The target is a sigma-70 family RNA polymerase sigma factor from Pedobacter, possibly a single domain of it. Its binding site is mostly helical, a hydrophobic surface bordered by charged residues.

Target sequence: MTSLDEKKILEELNAGNYQAFTVLYEKYWETLFLYVQRIIHNESEAKDIIQDTFLTIWNLKGKLGHVHSFKAYALTIAGRKALRHIRNHAHKTELIDGFITFLKDHEPNALDQLIKNELAIFVNQEIDKMPERMRETYKKSREEGLSNREIAALMEVSDQTVKKQINYSLRHLRLGLSKFHVLFIFCFLFQ

Starting 64-residue minibinder: SLSEIEKRIFVLIGAASVTKMMANGISYEEAQEAMRQAFKIAGLTEEEIEELEKRLPKFMKKLQ

However plausible, all structures and binding effects here are computed, not measured. Each candidate alters the template, meaning the best design so far.

Introduced into the starting binder, I13H+A38Q is predicted to impair binding severely. Binder Ile13, in helix 1, nestles among target Ile115, Phe180, Leu183 and Phe184, while Ala38 in binder helix 2 grazes target Leu183. The candidate cannot be placed reliably. Polar groups plausibly suit this oily patch poorly, though neither change is tested alone.

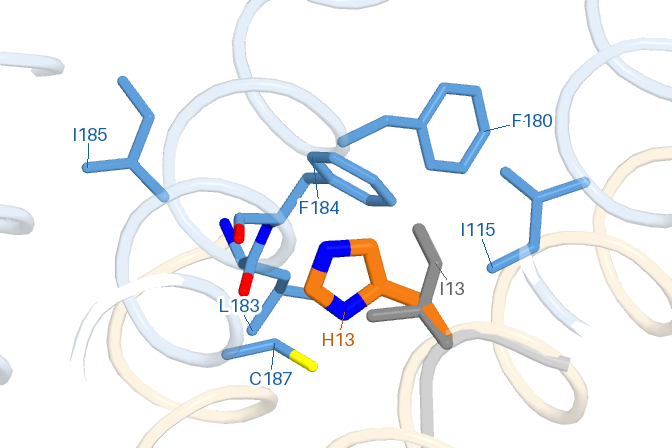
I13H overlaid on the earlier pose near target Ile115, Phe180, Leu183 and Phe184, with the old side chain gray, the new orange and target residues blue. Dashes in these pictures mark polar contacts in a single prediction; the discussion ignores those that don't recur across predictions.

Following R8H+L12V+I41H, predicted binding is reduced. Binder position 8 trades its salt bridge to target Glu118 for a hydrogen bond, and the shorter valine at 12 loses target Leu114. Gains, including a hydrogen bond from binder His41 to the target's Leu83 backbone, apparently fail to compensate.

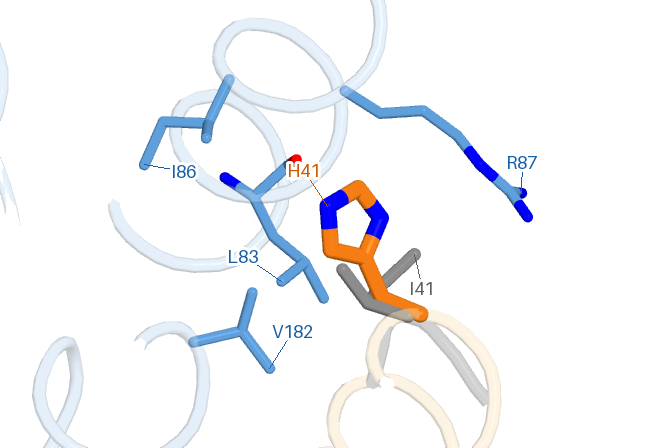
I41H near target Leu83 and Val182, with the old binder overlaid on the new pose.

Modeled next is I5K+E30R, which appears to impair binding greatly. Binder Ile5 lay against target Glu118, Ile121 and Phe122, whereas lysine hardly engages the surface. Binder Arg30 rests on target His66, giving up glutamate's hydrogen bond to target His68. Either loss could matter.

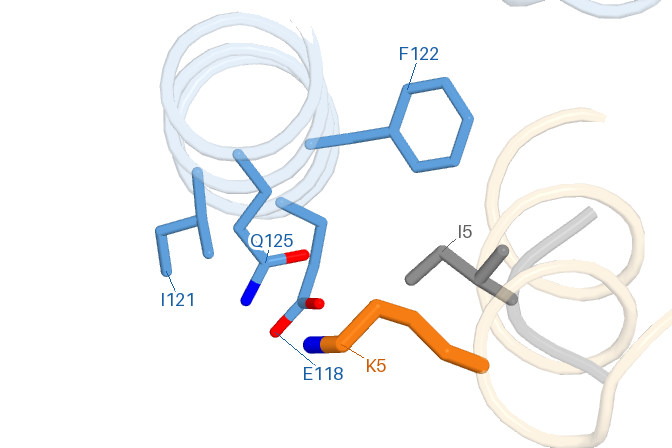
I5K beside target Glu118, Ile121, Phe122 and Gln125.

For the A16G+K20F+F59Y candidate, computed affinity declines sharply. Target Leu111 loses most of its contact with binder position 16, and its steady contact with position 59 in helix 3. Binder Phe20 keeps target Phe190 but not Gln191. Uncovering the leucine may be costly, and glycine tends to destabilize helices.

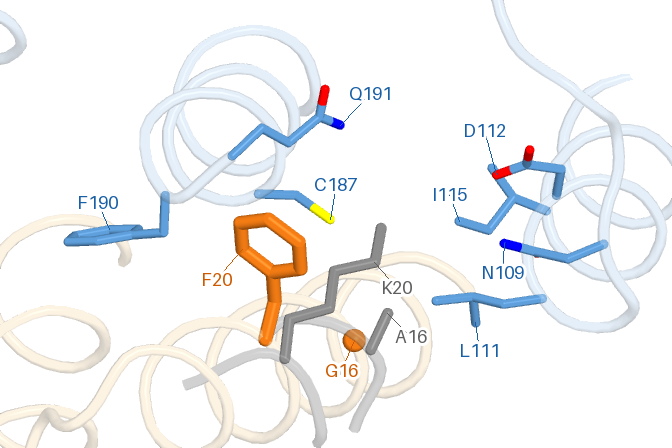
K20F and A16G near target Leu111, Phe190 and Gln191.

Engineered into the template, F10R+A15G+I41F is expected to loosen binding drastically. Originally, binder Phe10 covers target Lys179, Phe180 and Leu183, binder Ala15 skims target Leu111, and binder Ile41 meets target Arg80. No dependable new pose emerges, so one can only suspect that arginine is unwelcome beside a lysine and two hydrophobic residues.

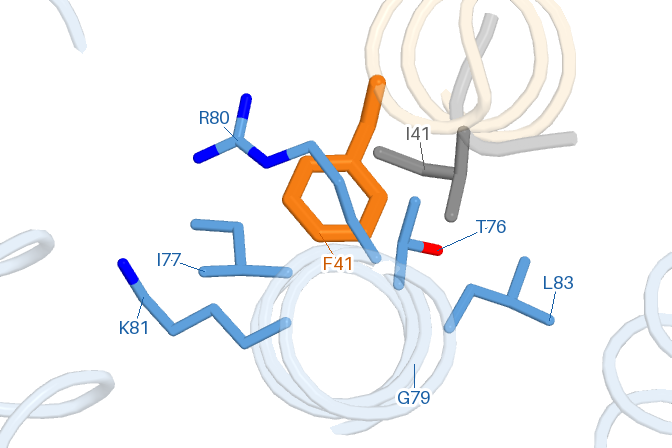
I41F overlaid on the earlier pose near target Thr76, Arg80 and Leu83.

Carrying R8N+A16F+F59I, the binder is predicted to be weaker than the template. Its Phe16 reaches beyond target Leu111 to Ile115 and Cys187, but its Asn8 cannot form the salt bridge to target Glu118, and its Ile59 loses target Leu111. Extra packing in one place seemingly does not repay these losses.

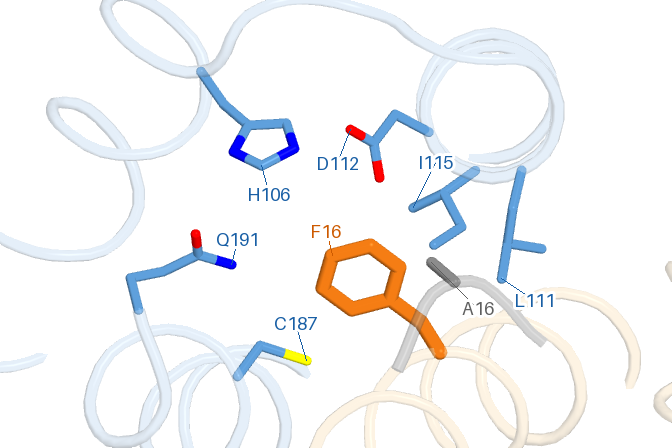
A16F among target Leu111, Ile115 and Cys187.

When introduced into the template, E6S+K20R+E30D has essentially no effect on predicted binding. Binder Ser6 reduces a salt bridge with target Lys179 to a hydrogen bond, while binder Arg20 gains a bridge to target Asp112. The hydrogen bond from binder position 30 moves from target His68 to the Ser69 backbone. Gains and losses may cancel, and the starting design remains the template.

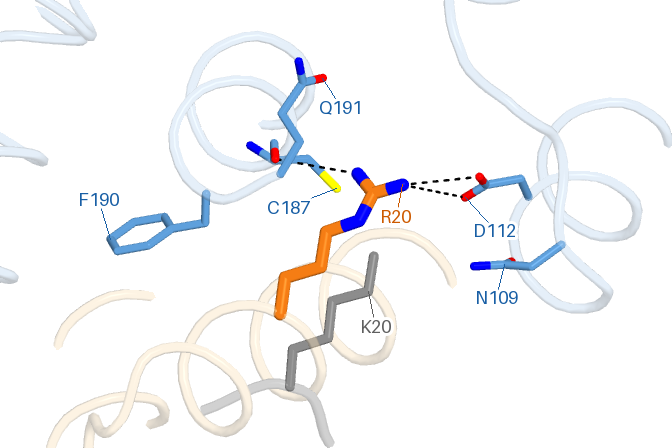
K20R near target Asp112, Cys187 and Phe190.

Following S17A+Q37E, modeled binding is enhanced. Binder Gln37, in helix 2, had no lasting partner, but glutamate forms salt bridges with target Arg80 and Arg84. Binder Ala17 touches target Cys187 more lightly than serine did. Charge pairing is the likelier explanation, although alanine also favors helices and the effects cannot be separated. Both changes enter the template.

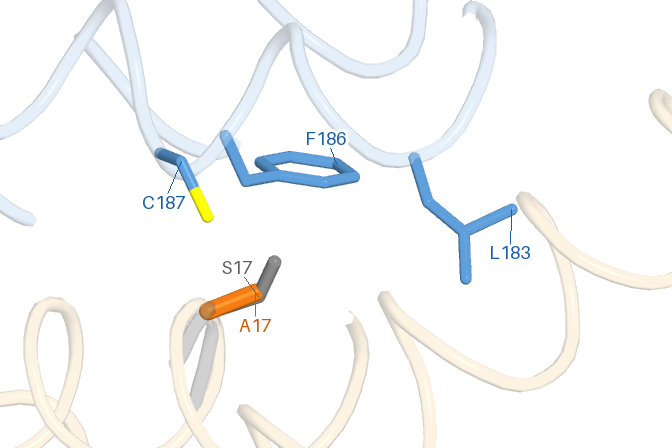
S17A near target Leu183, Phe186 and Cys187, with the old binder overlaid on the new pose.

Modeled here is I5T+E6L+E30Q, and it appears to weaken binding greatly. Binder Thr5 hydrogen-bonds to target Gln125 but loses Ile121. Binder Leu6 still meets target Phe122 and Phe180 but cannot pair with Lys179, and binder Gln30 drops the template's hydrogen bond to target His66. Lost packing and lost polar contacts may both contribute.

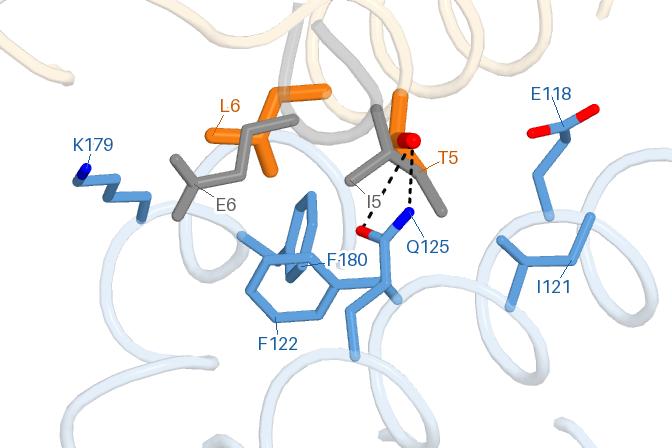
I5T and E6L near target Ile121, Phe122, Gln125 and Lys179.

For the I9S+F59Y candidate, predicted affinity falls steeply. Binder Ile9 spans target Glu118, Leu119, Phe122 and Phe180. Serine hydrogen-bonds to the glutamate but abandons target Leu119 and Phe180, probably leaving a hydrophobic hollow underfilled. Binder Tyr59 again fails to hold target Leu111.

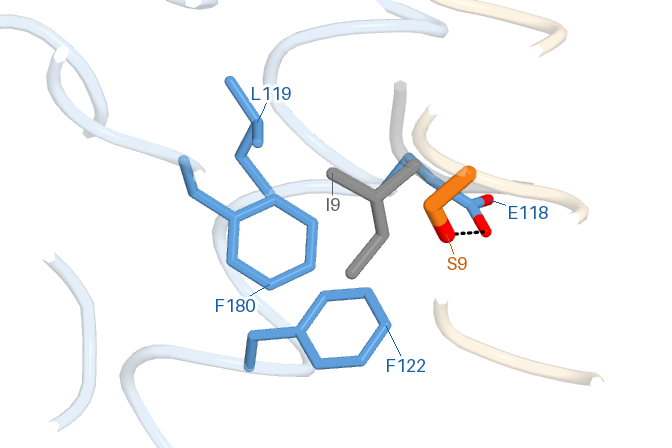
I9S among target Glu118, Leu119, Phe122 and Phe180.

Built into the template, K20R+N24H+M35I tightens predicted binding. Binder Lys20 had only rested on target Cys187. Arginine, whose broad charged tip can serve several partners, adds a hydrogen bond to that residue's backbone, a salt bridge to target Asp112 and packing against target Phe190. Binder His24 retains contact with the same phenylalanine, while binder Ile35 gives up target Leu183. Arginine brought no net gain alongside different changes earlier, so it cannot take sole credit. All three changes are carried forward.

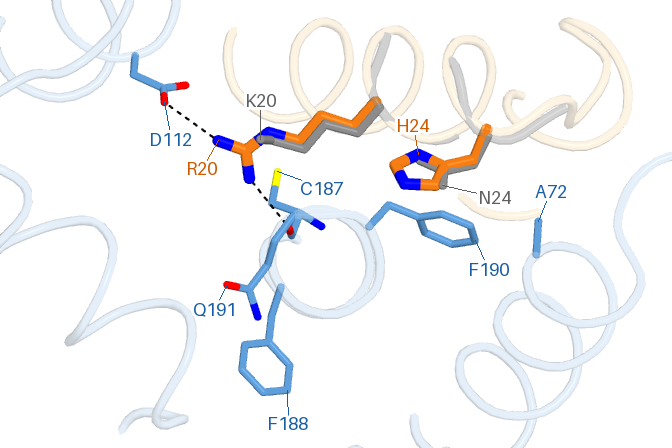
K20R and N24H near target Asp112, Cys187 and Phe190.

With I13L+H24Q, the binder is expected to be weaker than the new template. Its Leu13 keeps isoleucine's partners, so those contacts explain nothing. Its Gln24 only brushes target Phe190, suggesting that histidine's packing there was useful.

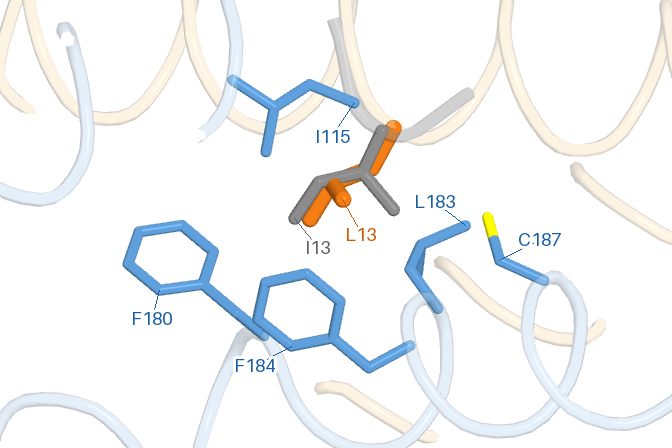
I13L among target Ile115, Phe180, Leu183 and Phe184.

Introduced into the template, I26V+A34R impairs computed binding. Shortening the binder's loop residue Ile26 removes contact with target Ala72 and Phe190. Binder Ala34 sat against target Arg80 and Phe186, where arginine may be too bulky or electrostatically repelled. The pose shifts, and binder Arg20 loses its hold on target Cys187 and Phe190.

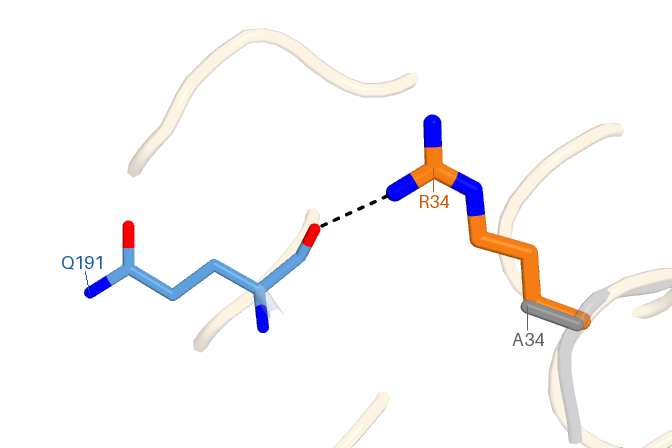
A34R near target Gln191, with the old binder overlaid on the new pose.

Following I26H+I41W, predicted binding is reduced. Histidine, like valine, loses the binder loop's contacts with target Ala72 and Phe190. Binder Trp41 exchanges target Leu83 and Arg87 for Thr76, Gly79, Arg80 and Val182, but this broader footprint apparently cannot offset the losses.

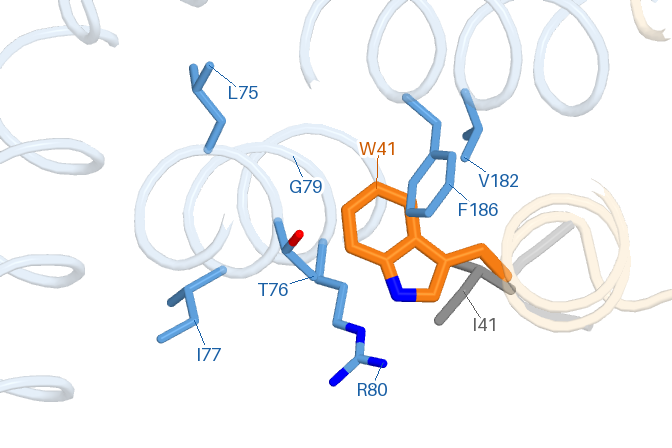
I41W near target Thr76, Gly79, Arg80 and Val182, with the old binder overlaid on the new pose.

Modeled in this case is R20L+H24I+E37Q, which appears to impair binding severely. The changes remove the charges that paired with target Asp112, Arg80 and Arg84, along with the ring lying on target Phe190. Lost salt bridges are a reasonable explanation, but there is no trustworthy pose to check.

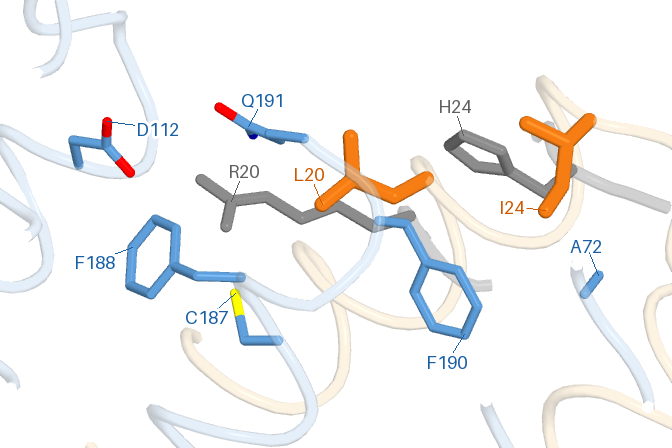
R20L and H24I near target Asp112, Cys187 and Phe190.

The best design overall, predicted to bind better than the start and with a confidently modeled interface, carries S17A+K20R+N24H+M35I+Q37E: SLSEIEKRIFVLIGAAAVTRMMAHGISYEEAQEAIREAFKIAGLTEEEIEELEKRLPKFMKKLQ

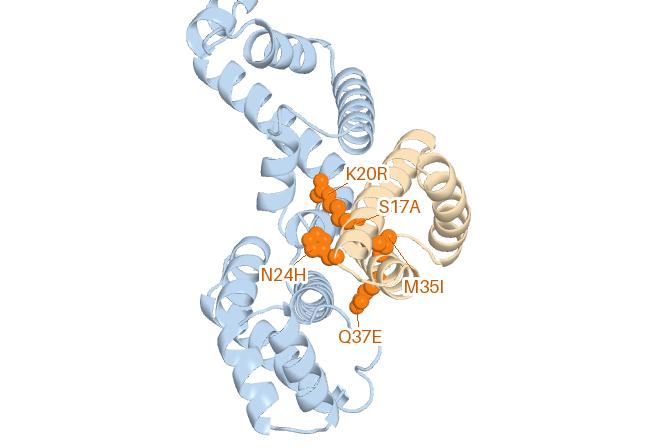
The final complex, with the target pale blue, the binder pale orange and side chains that differ from the start as orange spheres.

The predictions favor a hydrophobic stripe on binder helix 1, formed by Ile5, Ile9, Phe10, Leu12 and Ile13, over the target surface around Ile115, Phe122, Phe180 and Leu183. Around it, they favor complementary charges: binder Glu6 for target Lys179, binder Arg8 for target Glu118, binder Arg20 for target Asp112, and binder Glu37 for target Arg80 and Arg84. They also support keeping binder Ala16 and Phe59 against target Leu111, binder His24 and Ile26 against target Phe190, and a small residue at binder position 34.

Because the changes came in groups, each preference is an inference. Together they advise against putting polar residues in the stripe, neutralizing the salt bridges, or adding bulk while sacrificing established contacts.